Biochemist: How does a binder cover exposed aromatic and aliphatic side chains while satisfying the amides and carboxylate beside them? That is the problem at this site on a TerB family tellurite resistance protein from Bacteroidota.

The target is: MILTPPSVIDVNPYTADEALAVARLIWTLINADHQLSVNESQYFQQSLGYLGVSAVAFDAYLNEEEEKAYEKVRRMASSKRSHCATLLRLAYQSDQLVNRIALKTLNDMLTKAELFRSDTLHPKRHDEGLII

The starting 93-residue minibinder is: NEEEILEKKEELHDKVQEVLSKGVSKKDAKKVKKYAGKLFHFMSFTQFLFMAEANAEDEEEAEEIEELISKREEKVDKEFEAAMEYLDVLENQ

Predicted starting complex, target first:
């Protein structure tokens, strides 16, 4: 699935630090079940390209505590937080799996980052076993 | 080496499941999931870097990614050994 920005074509709305934080949350989500698919890897590579985040910069950021990313996202303007929530929802869809762990991770992440009302994404009626 | 990372991921997954199936305390189960989760993230990122290296636009980018892969593989090896020791201790309690 190709990432589609919600505003001006190809314009990245984030500062460098914000882009890193957004990338970090996307990474957590696609890796929620600890199984990194080819589709998820391709989506993440496209996301880094869109966000202007190099693999080197992200590698360094990945050594930081995840909470740093949440703090950064919480401080973003409402329009950027809406955009971030859209990117996260697209990341969830990238694998095309009904994945209870990923859906729970998405909802927890949206809540923790104070992004939108959590009821905009309802669990589908499919149960999945835990994947670890 | 990409195959080695995949093999370690499988081994870690199997070991975590074995330890959790033995009915460790709720506190220990939470610690295991958090610790293993962090290591899974490092292993997955190493897998991602192999794909990113293959898709690199030029030799300079590929060399930067290769250096990251080397550093991540070294860190993964150390953290994997530590994790397996920790899990062995919990399993034998």
């Amino acid at each position: 699935m190709i990432l589609t920005p919600p505003s001006v074509i190809d314009v990245n709305p984030y500062t460098a630090d914000e882009a890193l934080a957004v990338a970090r949350l996307i990474w957590t989500l696609i890796n929620a079940d600890h199984q990194l698919s080819v589709n998820e890897s391709q989506y993440f590579q496209q996301s880094l390209g869109y966000l202007g985040v190099s693999a080197v910069a992200f590698d360094a950021y990945l050594n930081e505590e995840e909470e740093k990313a949440y703090e950064k996202v919480r401080r973003m303007a409402s329009s950027k937080r809406s955009h971030c929530a859209t990117l996260l929802r697209l990341a969830y869809q990238s694998d095309q799996l009904v994945n209870r762990i990923a859906l729970k991770t998405l909802n927890d992440m949206l809540t923790k980052a104070e992004l939108f009302r959590s009821d905009t994404l309802h669990p589908k009626r499919h149960d999945e076993g835990l994947i670890i | 080496n990409e195959e080695e990372i995949l093999e370690k991921k499988e081994e870690l997954h199997d070991k975590v499941q074995e330890v959790l199936s033995k009915g460790v305390s709720k506190k220990d189960a939470k610690k295991v999931k958090k610790y293993a989760g962090k290591l899974f993230h490092f292993m997955s990122f190493t897998q991602f870097l192999f794909m990113a290296e293959a898709n690199a636009e030029d030799e300079e980018e590929a060399e930067e990614i290769e250096e990251l892969i080397s550093k991540r593989e070294e860190k993964v090896d150390k953290e994997f050994e530590a994790a397996m020791e920790y899990l062995d201790v919990l399993e034998n309690q």

Structural biologist: All structures and binding effects here are computed, not measured. The binder meets the site mainly through its second and third helices, and every mutation is on the binder.

Biochemist: What does Arg72→His do in helix 3?

Structural biologist: Arg72 forms a salt bridge with target Asp59 and hydrogen-bonds to its backbone and to Asn63. Predicted binding is about unchanged, so the starting sequence remains the working design. Histidine still hydrogen-bonds to Asp59, and binder Lys71 takes up a salt bridge there, probably compensating.

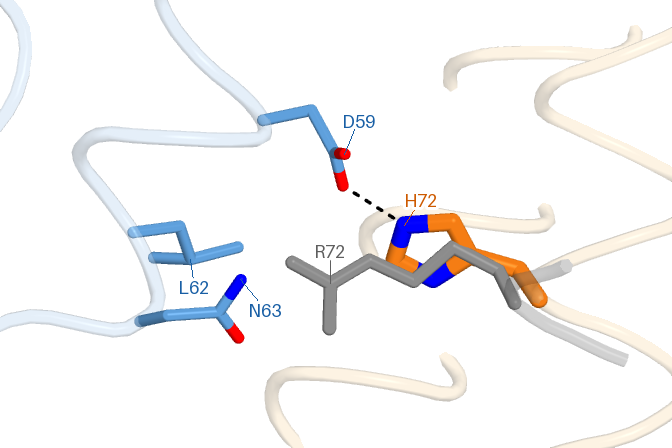
Arg72→His, with the old side chain gray, the new one orange, and target Asp59, Leu62 and Asn63 blue. Dashes in these pictures mark polar contacts in a single prediction; the discussion ignores those that don't recur across predictions.

Biochemist: And Glu64→Lys, on the same helix?

Structural biologist: Glu64 only grazes target Val56. The variant ranks about level and is set aside. Lysine finds no lasting contact, suggesting that charge matters little here.

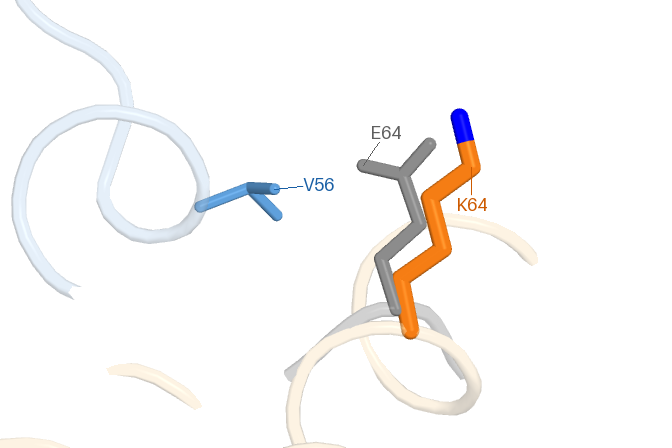
Glu64→Lys beside target Val56.

Biochemist: What about Lys9→Ala/Phe42→Trp/Leu68→Arg?

Structural biologist: Lys9, in helix 1, hydrogen-bonds to the target's His34 backbone; Phe42 touches target Leu62, and Leu68 meets Ala55, Val56 and Asp59. Predicted affinity is lower. Tryptophan keeps Leu62, arginine trades Ala55 for an Asp59 salt bridge, and alanine loses the hydrogen bond. Either loss could contribute.

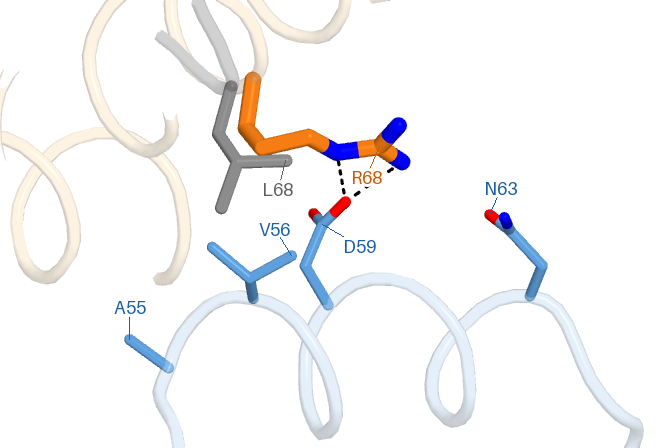
Leu68→Arg with target Ala55, Val56, Asp59 and Asn63.

Biochemist: How does Lys9→Gly/Arg72→His/Lys75→Glu fare?

Structural biologist: Lys9 holds target His34, Arg72 holds Asp59 and Asn63, and Lys75 brushes Asn63. This scores far below the working design. His72 keeps Asp59, while the other two disengage. Since His72 alone is tolerated, suspicion falls on its companions or the combination.

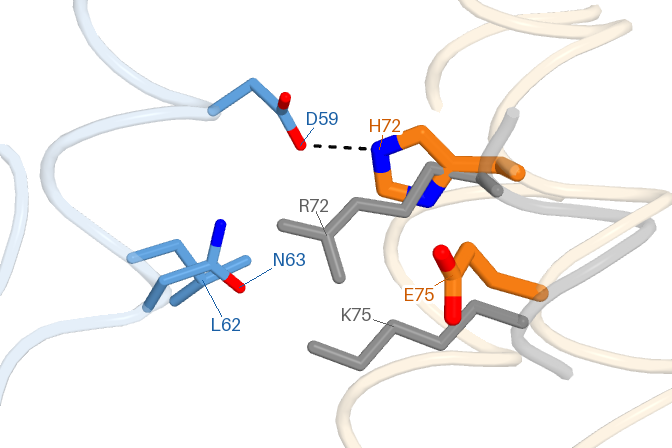
Arg72→His/Lys75→Glu near target Asp59, Leu62 and Asn63.

Biochemist: And His41→Glu/Phe45→Arg/Asn55→Asp, in helix 2?

Structural biologist: His41 hydrogen-bonds to target Trp27 and touches Thr28. Phe45 lies against target Trp27, Phe58, Asp59 and Leu62, and Asn55 hydrogen-bonds to target Gln45. The ranking hardly moves, and nothing is kept. Glu41 retains the Trp27 bond; Arg45 loses Phe58 but bonds to Asp59 and Asn63; Asp55 nearly releases Gln45. Gains and losses may cancel.

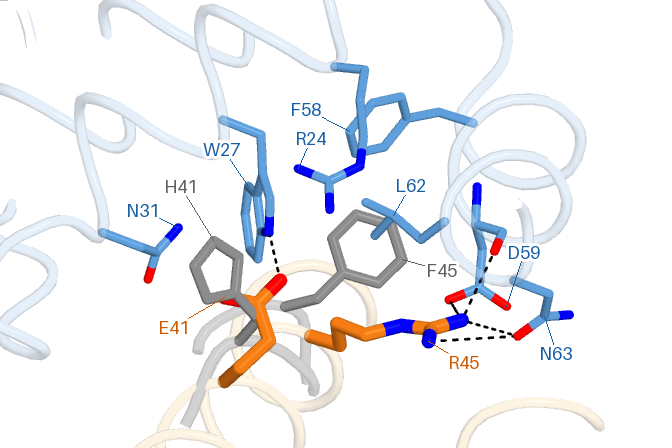
His41→Glu/Phe45→Arg with target residues including Trp27, Asp59 and Asn63.

Biochemist: What happens with Lys9→Leu/Ser44→Leu/Phe45→Ile?

Structural biologist: Lys9 and Phe45 have the contacts just described, while Ser44 touches target Trp27 and hydrogen-bonds to Asn31. Predicted binding is sharply reduced. No reliable pose emerges, so lost hydrogen bonds or crowding are only guesses.

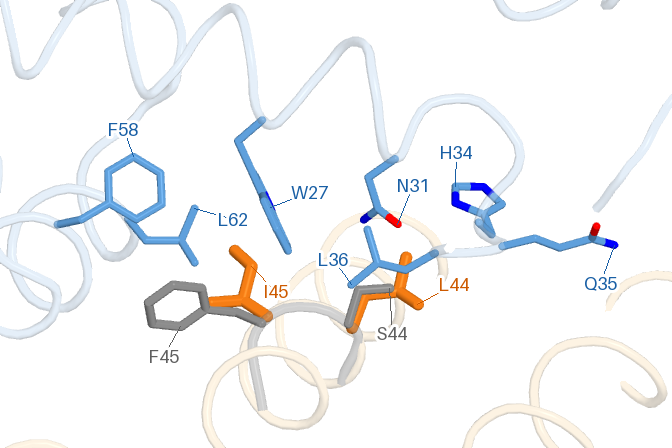
Ser44→Leu/Phe45→Ile overlaid on the earlier pose, near target Trp27, Asn31 and Phe58.

Biochemist: And Gln47→Leu alone?

Structural biologist: Gln47, in helix 2, just reaches target Leu36. The mutation is computed to be unfavorable. Leucine makes no stable contact, but so small a change doesn't explain the result.

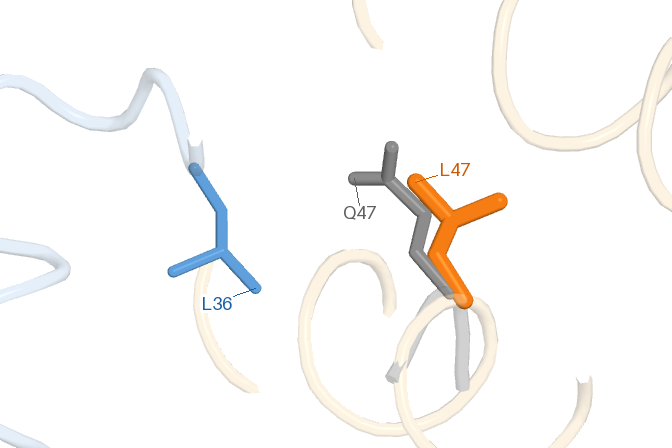
Gln47→Leu beside target Leu36.

Biochemist: What about His41→Ile?

Structural biologist: His41 has its hydrogen bond to target Trp27 and its Thr28 contact. Predicted affinity is higher, and this becomes the working design. Isoleucine nestles against Trp27, Asn31 and Leu62, so nonpolar packing here seems worth more than that bond.

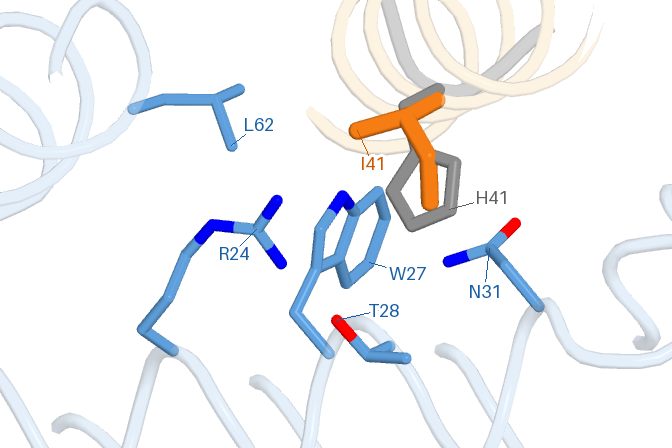
His41→Ile among target Trp27, Thr28, Asn31 and Leu62.

Biochemist: And next door, Phe42→His?

Structural biologist: Phe42 rests on target Leu62. The variant scores about the same and isn't adopted. Histidine also rests there, so either ring apparently serves.

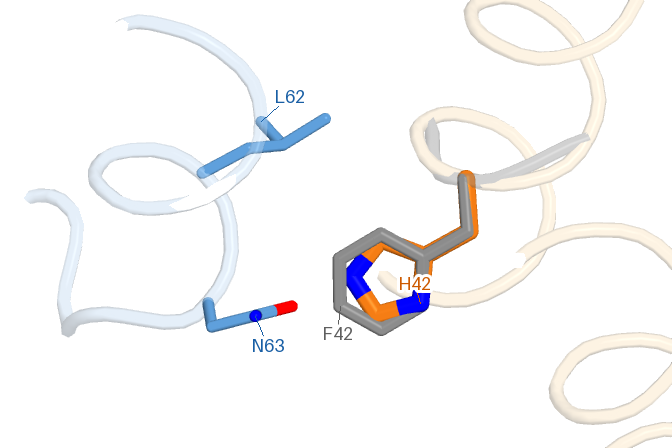
Phe42→His near target Leu62 and Asn63.

Biochemist: What does the round with Ser44→Asn/Phe45→Arg/Met51→Asn show?

Structural biologist: Ser44 contacts target Trp27, Asn31 and Leu36; Phe45 covers Trp27, Phe58, Asp59 and Leu62; Met51 touches target Ser41. Predicted binding is improved, and all three carry forward. Asn44 adds a hydrogen bond to the target's His34 backbone, and Asn51 makes one to Ser41. Arg45 keeps Trp27 and Leu62, pairs with Asp59's charge, and hydrogen-bonds to its backbone and Asn63. The pose shifts: binder Phe48 gains target Ala55 and Phe58 but leaves Ser41, while binder Phe42 and Asn55 lose contacts. The added polar bonds plausibly help, though no mutation can be credited separately.

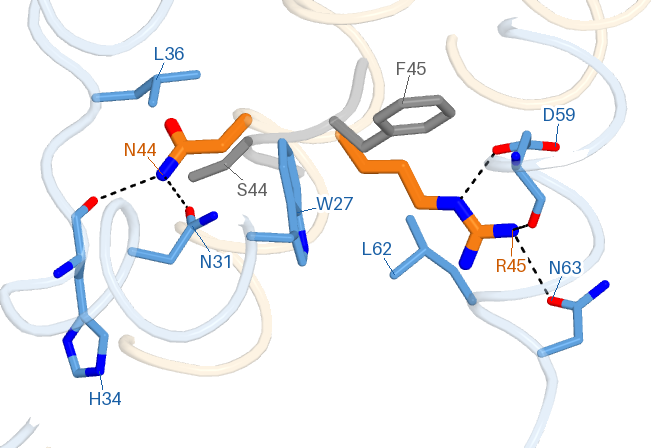
Ser44→Asn/Phe45→Arg with target residues including Trp27, His34, Asp59 and Asn63.

Biochemist: And Phe50→Tyr/Ile65→Leu/Arg72→His?

Structural biologist: Phe50 has no regular target partner, Ile65 skims target Ala55 and Val56, and Arg72 pairs with Asp59. This ranks higher and becomes the working design. Leu65 settles onto Val56, His72 touches and hydrogen-bonds to Asp59, and Tyr50 stays off the interface. Leucine's fit may be the reason, but it isn't isolated.

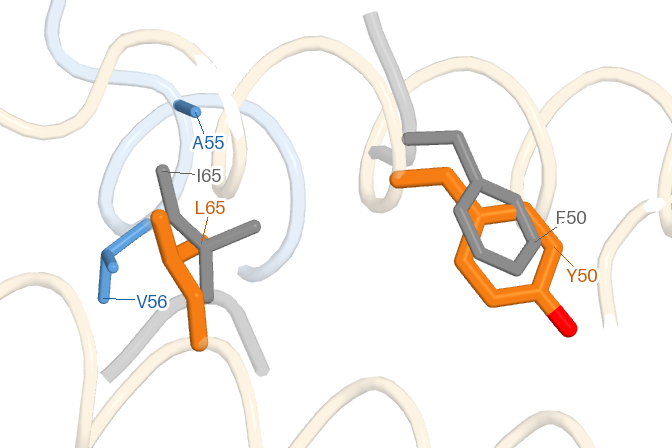
Phe50→Tyr/Ile65→Leu with target Ala55 and Val56.

Biochemist: How about Lys9→Gly/Phe48→Met/Glu64→Lys?

Structural biologist: Lys9 by now has no consistent contact. Phe48 sits among target Trp27, Phe44, Gln45, Leu48, Ala55 and Phe58, and Glu64 leans on Val56. Predicted affinity is essentially unchanged, so the working design stands. Methionine keeps the three aromatic partners, and its backbone hydrogen-bonds to Gln45; Lys64 mostly leaves Val56. A flexible hydrophobe seems adequate, and Lys9 now looks dispensable.

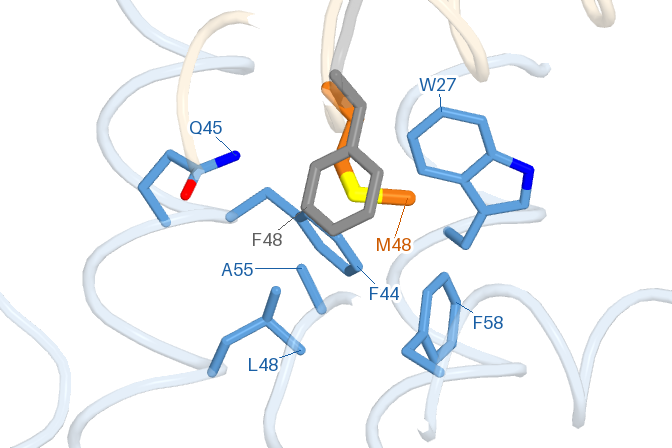
Phe48→Met among target Trp27, Phe44, Gln45 and Phe58.

Biochemist: And Gly37→Asn, in helix 2?

Structural biologist: Gly37 scarcely reaches target His34. The variant ranks alongside the working design and isn't kept. Asparagine touches and hydrogen-bonds to His34, perhaps only repaying the cost of displacing water.

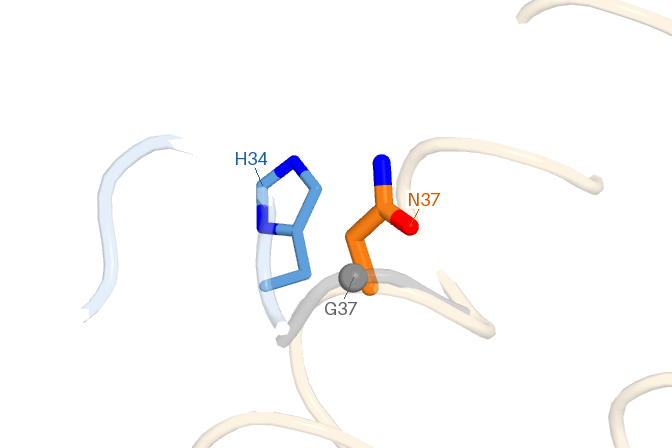
Gly37→Asn beside target His34.

Biochemist: What about Gly37→Gln/Glu64→Val/Leu68→Trp?

Structural biologist: Gly37 skirts target His34, Glu64 touches Val56, and Leu68 covers Val56 and Asp59. The set is computed to be strongly unfavorable. Gln37 meets His34, Val64 keeps Val56, and Trp68 adds target Ala60, while binder His72 loses its packing against Asp59. Tryptophan's bulk may disturb helix 3, but the contacts hardly explain so large a drop.

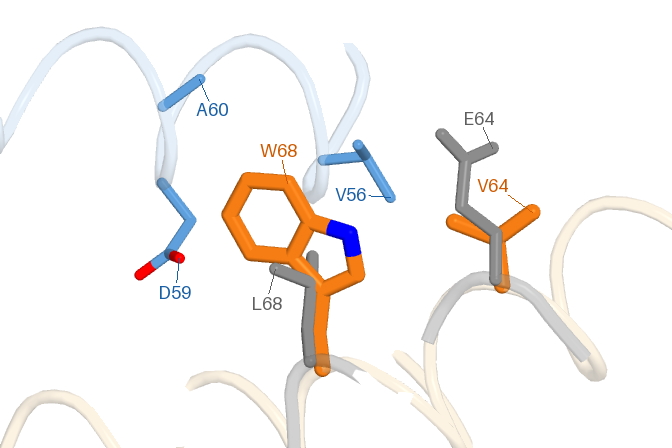
Glu64→Val/Leu68→Trp near target Val56, Asp59 and Ala60.

Biochemist: And His72→Lys?

Structural biologist: His72 lies against target Asp59 and hydrogen-bonds to it. Predicted binding holds steady, and histidine stays. Lysine forms a salt bridge instead, suggesting that Asp59 accepts several kinds of donor here.

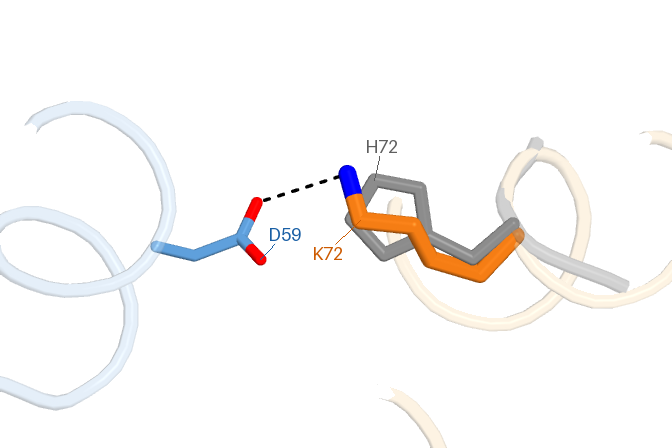
His72→Lys beside target Asp59.

Biochemist: What does Ile41→Met/Arg45→Asp/Leu49→Gln do?

Structural biologist: Ile41 contacts target Trp27, Asn31 and His34; Arg45 engages Trp27, Asp59, Leu62 and Asn63; Leu49 touches Asp59. The variant ranks far lower, and its placement is too uncertain to assign contacts. Repulsion between Asp45 and target Asp59 is plausible, though the other mutations may contribute.

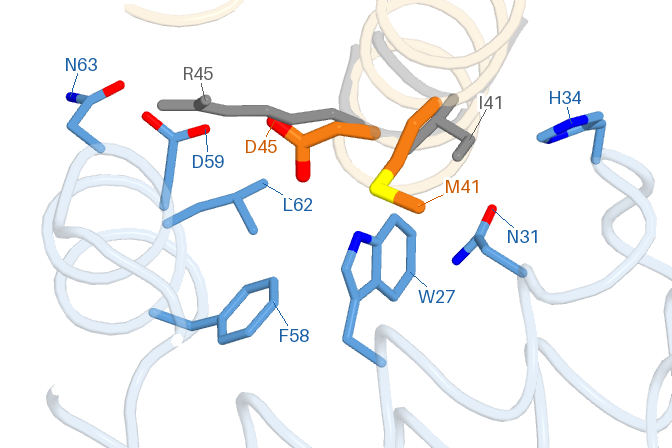
Ile41→Met/Arg45→Asp with target residues including Trp27, Asp59 and Leu62.

Biochemist: Which design comes out best overall?

Structural biologist: The one carrying His41→Ile/Ser44→Asn/Phe45→Arg/Phe50→Tyr/Met51→Asn/Ile65→Leu/Arg72→His. It scores far above the start, with a confidently predicted interface.

Its sequence is: NEEEILEKKEELHDKVQEVLSKGVSKKDAKKVKKYAGKLFIFMNRTQFLYNAEANAEDEEEAEELEELISKHEEKVDKEFEAAMEYLDVLENQ

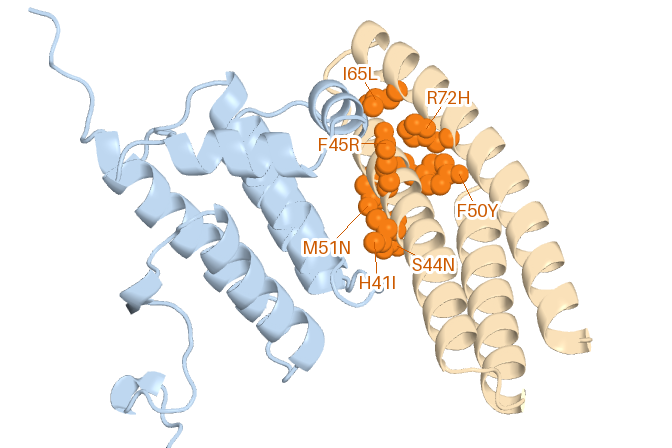
The final complex, with the target pale blue, the binder pale orange and mutated side chains as orange spheres.

Biochemist: So what does this target want from a binder?

Structural biologist: The predictions favor a helix that surrounds target Trp27 while bonding to its polar neighbors. That means an aliphatic residue at binder position 41 and a large hydrophobe, phenylalanine or methionine, at 48. They also favor, on evidence from a combined change, a compact amide at 44 for target Asn31 and the His34 backbone, and arginine at 45, whose long chain can pack while its charged tip meets target Asp59 and Asn63.

On helix 3, they favor leucines at 65 and 68 against target Val56, and a donor at 72 for Asp59. They argue against leucine at 47. Less certainly, because these come with other mutations, they argue against an acid at 45, purely aliphatic residues at both 44 and 45, tryptophan or arginine at 68, and removing Lys9 while it still bonds to target His34.